Substitutions in a minibinder against TATA-box-binding protein

The target is TATA-box-binding protein: MVKVVNIVTSGSLGTELDLENVYRDVGAIGEYDPNKYPAVYFRFKEDAPLVTLYRTGKYIVTGADSKEEAYSIRDRFLGLLAEQGMIAEQDDEWFRIQNLVCTAELGESLNLNALAIGLGLEMTEYEPEQFPGLTYRPTGTDSVVLLFASGRVVITGSPDLDTAEETFAALQEEVTDLLAID

The starting minibinder is: MRLVKVQGRIAFIEYAPGQVNPFVLLPEEAEALREIARRIEAGDPQADWDFFLYLEEVFIPRPR

Computed backbone of the complex, before any changes:
Amino acid sequence: MVKVVNIVTSGSLGTELDLENVYRDVGAIGEYDPNKYPAVYFRFKEDAPLVTLYRTGKYIVTGADSKEEAYSIRDRFLGLLAEQGMIAEQDDEWFRIQNLVCTAELGESLNLNALAIGLGLEMTEYEPEQFPGLTYRPTGTDSVVLLFASGRVVITGSPDLDTAEETFAALQEEVTDLLAID
Amino acid sequence: MRLVKVQGRIAFIEYAPGQVNPFVLLPEEAEALREIARRIEAGDPQADWDFFLYLEEVFIPRPR
Repeated sequence: MVKVVNIVTSGSLGTELDLENVYRDVGAIGEYDPNKYPAVYFRFKEDAPLVTLYRTGKYIVTGADSKEEAYSIRDRFLGLLAEQGMIAEQDDEWFRIQNLVCTAELGESLNLNALAIGLGLEMTEYEPEQFPGLTYRPTGTDSVVLLFASGRVVITGSPDLDTAEETFAALQEEVTDLLAID
Repeated sequence: MRLVKVQGRIAFIEYAPGQVNPFVLLPEEAEALREIARRIEAGDPQADWDFFLYLEEVFIPRPR
């Protein structure tokens, strides 16, 4: 079963903002150090998705685990800024998913060296000294699959959950076929 | 957010303590981010700033 674990969304307010004023108004939920980074961070609560707001009015929402949560955070963020008088009420038509990170399980331990060969050396990268997972880029999709020896799988770069699920189903079939031959 | 490393076309970005996620890059973007990653490892304080500016440019396309 494929599970969404992180959604990166981004948008634009269409106006520049004074980050000092934003920081003052968001108070304890915000973090701003203009000597370290050109943005205000904030979360509505400790475990909530992170909002990163740039002076240009561009923003990123990270850490949501559903599309509904990401859009809910956008609504709260826009509402907060509008309530403070920093922007007009808006829905931000530019807000969209930029990256979807999913996890799944193959259910068995994997020999990553053997899989790199079986899946195709031109489509895989495995350098365990740099990264413990096998990187697999199946043809015909923008998805990237990371396979770990434990049988855990990360699927990233898919435009939506349906694509990630199709990618996993195809991977699961390929791995099963490879293991049946060997 | 912190840039942990770049491997091939994948940037590994920590958005919360212990929560690292991969992000897919264009080939030319991967080269630029590998340089930023090297500067971060070397302790260059400007590298984190440059990473944040890069995130703004790459992950937030300009409105049409």

All structures and changes in binding described here come from computation, not from experiment.

Problem: With Y to N at position 15, in its second strand, does the binder hold the target more tightly than the starting design does?

Solution: No, less tightly, by prediction. The tyrosine lies against target N6 and G63, while the asparagine variant cannot be placed reliably. The small amide probably cannot cover the same surface.

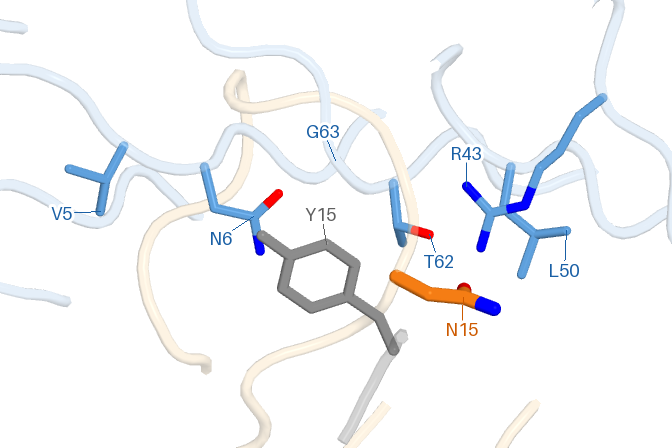
Y to N at position 15, overlaid on the earlier pose near target N6 and G63, with the old side chain gray, the new orange and target residues blue. Here and below, any dashes link polar atoms that lie close in one sampled model; some don't hold up in repeat predictions, and the text doesn't count them.

Problem: What is V to P at position 24, in the binder's third strand, likely to do to binding?

Solution: Likely enhance it greatly. Valine touches target V144, whereas proline meets target T156 and G157, and binder Q7 and R9 gain hydrogen bonds to target Q130 and R137. Proline's ring may hold the backbone in a shape that suits this surface. This variant becomes the running best.

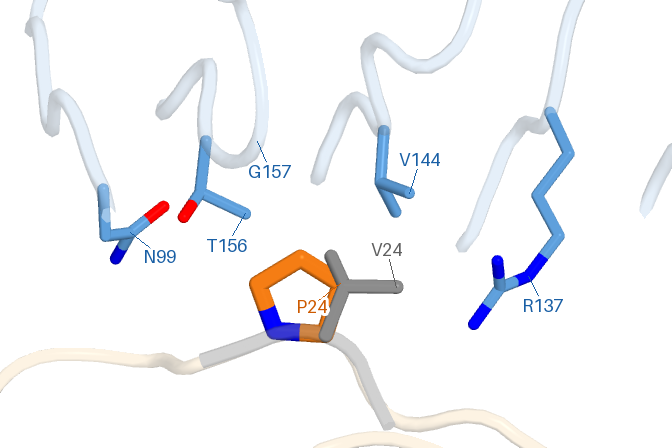
V to P at position 24, beside target V144, T156 and G157.

Problem: Is binding lost with W to Q at position 49, in the binder's second helix?

Solution: No, it is predicted to be roughly preserved. Tryptophan spreads over the target loop from P34 to P38, while glutamine keeps only K36, and binder P61 picks up target R96. The broad aromatic contact seems dispensable, but without a gain the running best keeps W49.

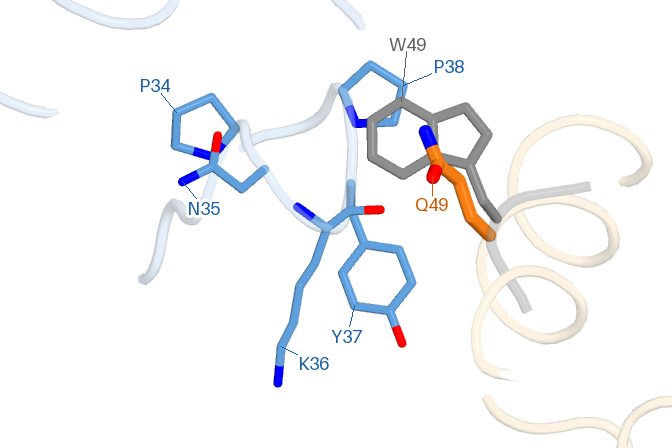
W to Q at position 49, with target P34 through P38.

Problem: Is N to D at position 21, in the binder's third strand, bad news for binding?

Solution: No, the prediction is about neutral. Both residues nestle against target N6 and V101, and aspartate hydrogen-bonds to N6. Their similar shapes may explain why the charge is tolerated. N21 stays.

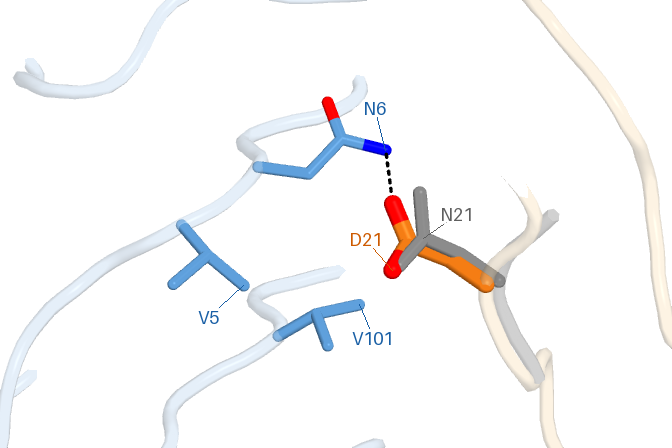
N to D at position 21, near target N6 and V101.

Problem: Is binding better after E to K at position 56, in the binder's second helix, or not?

Solution: It is not; predicted binding is far worse. Glutamate hydrogen-bonds to target T56 and rests against Y54 and K58. The lysine variant has no dependable bound arrangement, plausibly because its positive charge is repelled by target K58.

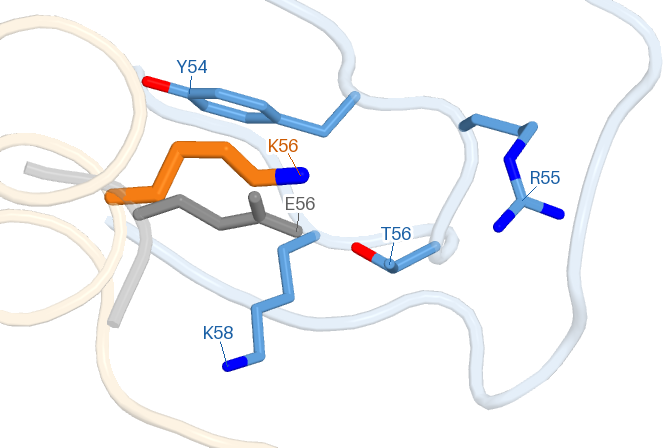
E to K at position 56, overlaid on the earlier pose near target T56 and K58.

Problem: If M to L at position 1, the binder's N terminus, were the only difference from the running best, would binding remain the same?

Solution: No, it would be expected to fall sharply. Methionine touches target T52 and has a backbone hydrogen bond with Y41. With leucine, the binder's placement is uncertain. A branched side chain may not fit where the slender, flexible one does.

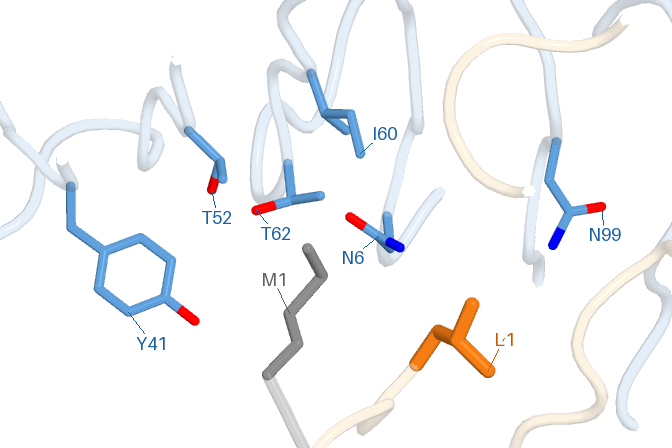
M to L at position 1, overlaid on the earlier pose near target Y41 and T52.

Problem: With F to H at position 23, in its third strand, does the binder hold on more tightly than the running best does?

Solution: No, far less tightly in the model. Phenylalanine sits against target V8 and N99, and the histidine variant finds no convincing placement. This patch appears to prefer the larger, nonpolar ring.

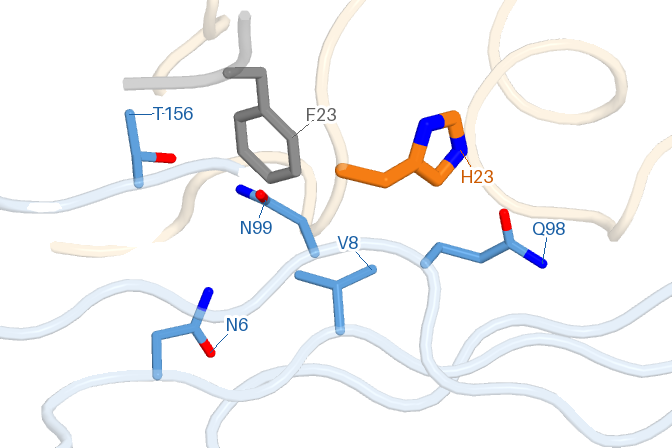
F to H at position 23, overlaid on the earlier pose near target V8 and N99.

Problem: What is E to V at position 56, in the binder's second helix, likely to do to binding?

Solution: Likely diminish it greatly. Valine retains target Y54 but loses K58 and the hydrogen bond to T56. Binder F52 also loses its backbone hydrogen bond with target Y54. Since valine and lysine both fare badly, the acidic group itself seems to matter.

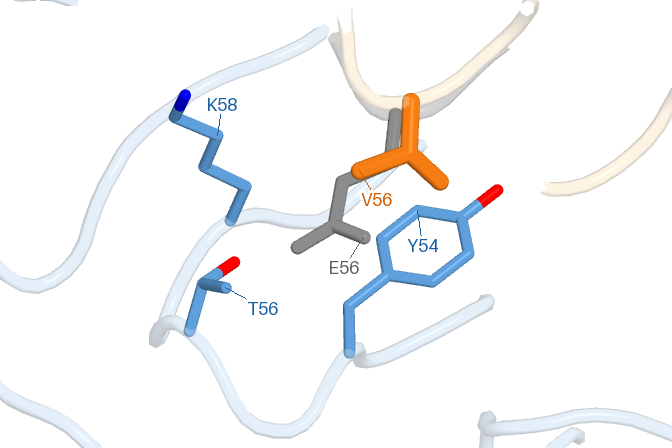
E to V at position 56, with target Y54, T56 and K58.

Problem: Is binding lost with F to I at position 59, at the end of the binder's second helix?

Solution: No, predicted binding improves. Either residue only grazes target Q98, so direct contacts do not explain the gain. The effect may be indirect: binder F23 reaches target Q98, binder L55 meets target I60, and binder I60 gains a backbone hydrogen bond with target R96, although contacts with target V8 and V101 are lost. I59 joins P24 in the running best.

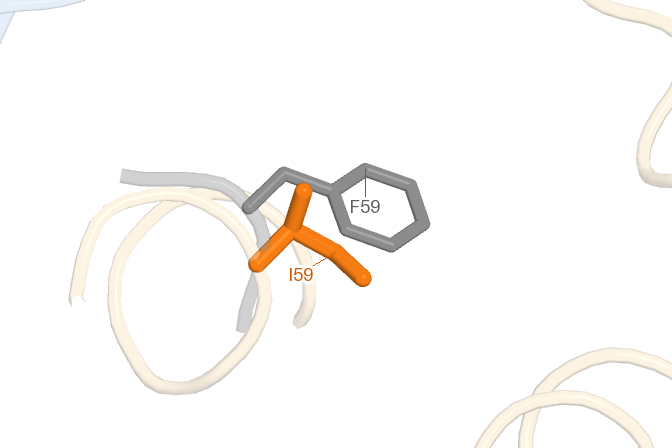
F to I at position 59, with no target residue near enough to draw.

Problem: Is I to Q at position 60, in the binder's C-terminal loop, bad news for binding?

Solution: Yes, modelled binding suffers. Isoleucine fits against target S10, Y54, K58 and I60. Glutamine keeps only S10 of these, though the backbone hydrogen bonds with target R96 and Q98 survive. That points to lost hydrophobic packing.

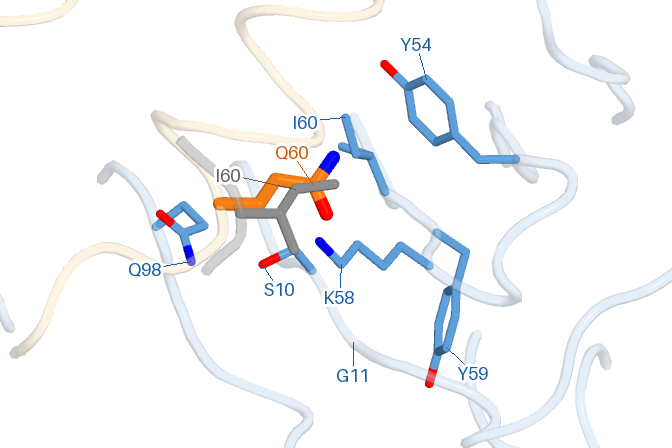
I to Q at position 60, among target S10, Y54, K58 and I60.

Problem: Is binding better after L to P at position 55, in the binder's second helix, or not?

Solution: It is not; computed binding is much worse. Leucine leans on target I60, while proline makes no lasting contact. Lacking a backbone NH, proline probably also distorts the helix that carries binder F52 and E56.

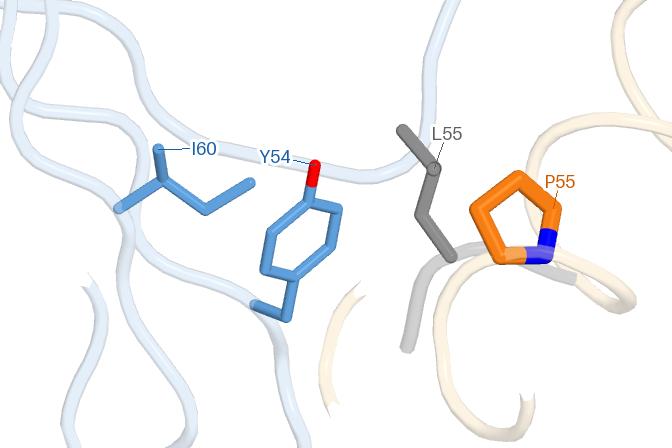
L to P at position 55, beside target Y54 and I60.

Problem: If Y to L at position 15, in the binder's second strand, were the only difference from the running best, would binding remain the same?

Solution: No, it is predicted to decrease. Tyrosine covers target N6, T62 and G63, whereas leucine touches V8 and T62. Neither leucine nor asparagine matches tyrosine, suggesting that the long aromatic side chain is useful here.

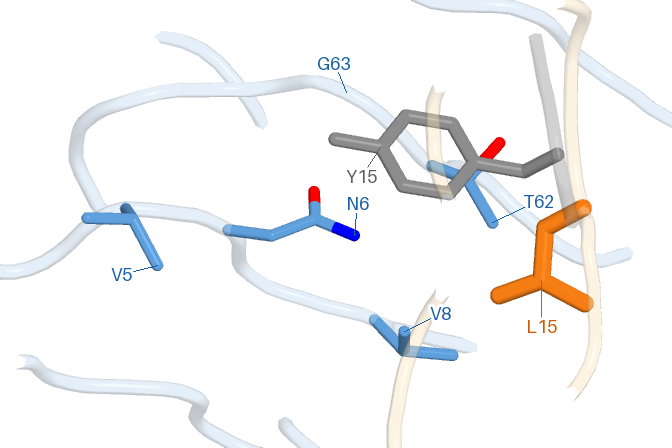
Y to L at position 15, with target N6, V8, T62 and G63.

Problem: With P to V at position 61, in its C-terminal loop, does the binder hold on more tightly than the running best does?

Solution: No, less tightly, by prediction. Proline only brushes target R96. Valine makes contact with target K58, but neighboring binder I60 loses its backbone hydrogen bond with target R96. Proline may serve mainly to shape the loop.

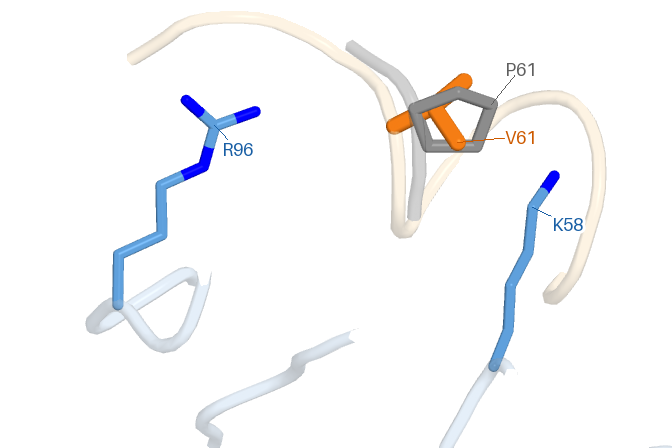
P to V at position 61, near target K58 and R96.

Problem: What is E to D at position 56, in the binder's second helix, likely to do to binding?

Solution: Likely little or nothing. Aspartate keeps the contact with target Y54 and the hydrogen bond to T56, and forms a salt bridge with K58 in place of a backbone hydrogen bond. Either acid seems to suit this site. The running best retains E56.

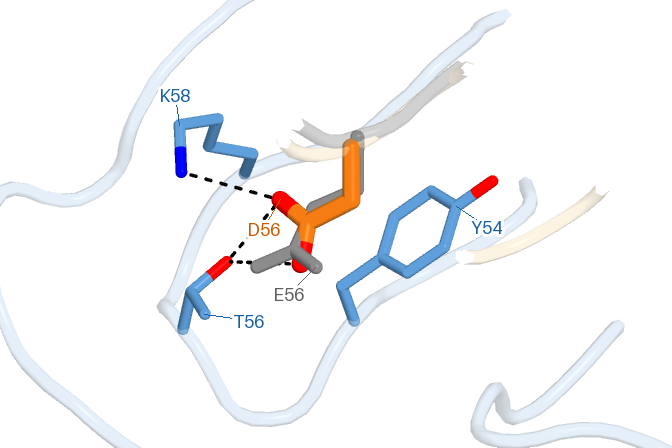
E to D at position 56, with target Y54, T56 and K58.

Problem: Is binding lost with P to K at position 24, in the binder's third strand?

Solution: Yes, predicted binding declines steeply. Proline tucks against target V144, T156 and G157, while the lysine variant cannot be positioned with confidence. A long, charged chain may fit poorly here, especially near target R137.

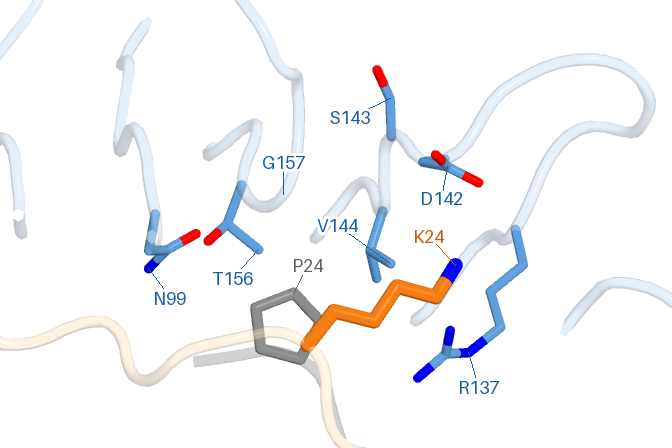
P to K at position 24, overlaid on the earlier pose near target R137, V144 and T156.

Problem: Is F to H at position 52, in the binder's second helix, bad news for binding?

Solution: No, good news: modelled binding rises. Both rings lie among target Y37, P38, Y41 and Y54. Phenylalanine has only a backbone hydrogen bond, with Y54, whereas histidine hydrogen-bonds to Y41 and Y54. A polar ring appears to suit these tyrosines, and H52 is carried into the running best.

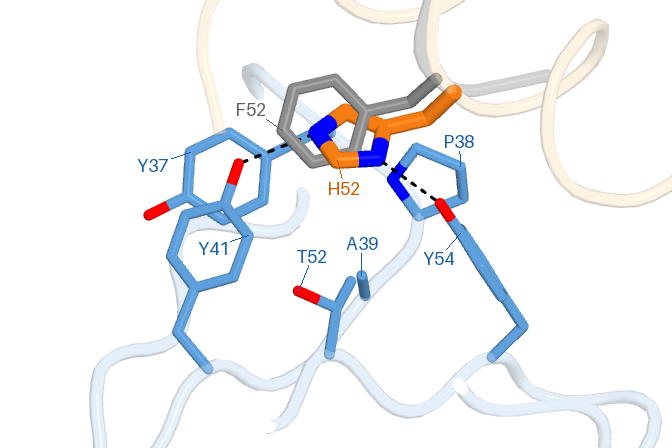
F to H at position 52, among target Y37, P38, Y41 and Y54.

Problem: Is binding better after F to V at position 23, in the binder's third strand, or not?

Solution: It is not; the prediction is far worse. Phenylalanine spans target V8, Q98 and N99, while valine scarcely reaches N99. Together with the histidine trial, this suggests that both size and nonpolar character are needed.

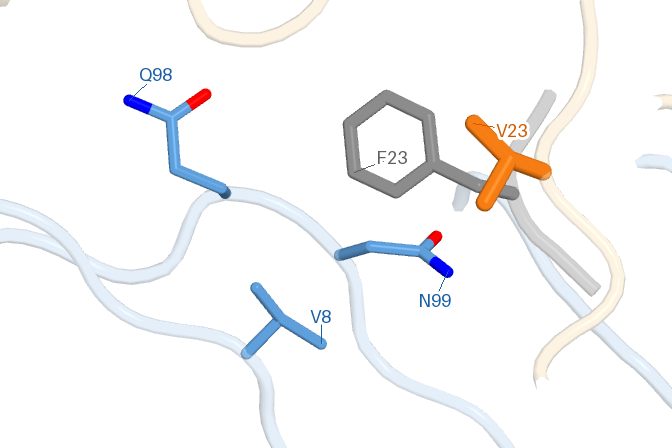
F to V at position 23, with target V8, Q98 and N99.

The best design overall carries V to P at position 24, F to H at position 52 and F to I at position 59, and is predicted to bind far better than the start. Its sequence is: MRLVKVQGRIAFIEYAPGQVNPFPLLPEEAEALREIARRIEAGDPQADWDFHLYLEEVIIPRPR

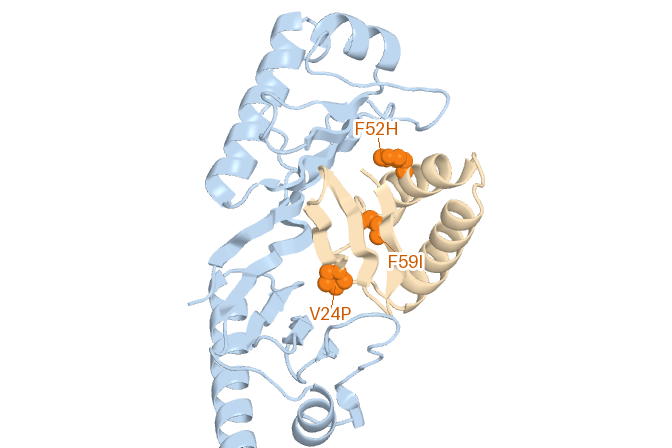
The final complex, with the target pale blue, the binder pale orange and side chains that differ from the start as orange spheres.

Along the binder's strands, the predictions favor tyrosine at position 15 against target N6, T62 and G63, a large nonpolar ring at 23 over target V8, Q98 and N99, and proline at 24 beside target T156. At the N terminus, they prefer methionine to leucine.

In the binder's second helix and the loop after it, they favor a hydrogen-bonding ring at 52 among the target's tyrosines, leucine over proline at 55, an acid at 56 near target T56 and K58, and a hydrophobic side chain at 60. Binder I59 and P61 are preferred despite little direct contact, while position 21 tolerates aspartate and 49 tolerates glutamine.

The predictions argue against smaller side chains at 15 or 23, lysine at 24, removing the acid at 56, a polar amide at 60, and proline within the contacting helix.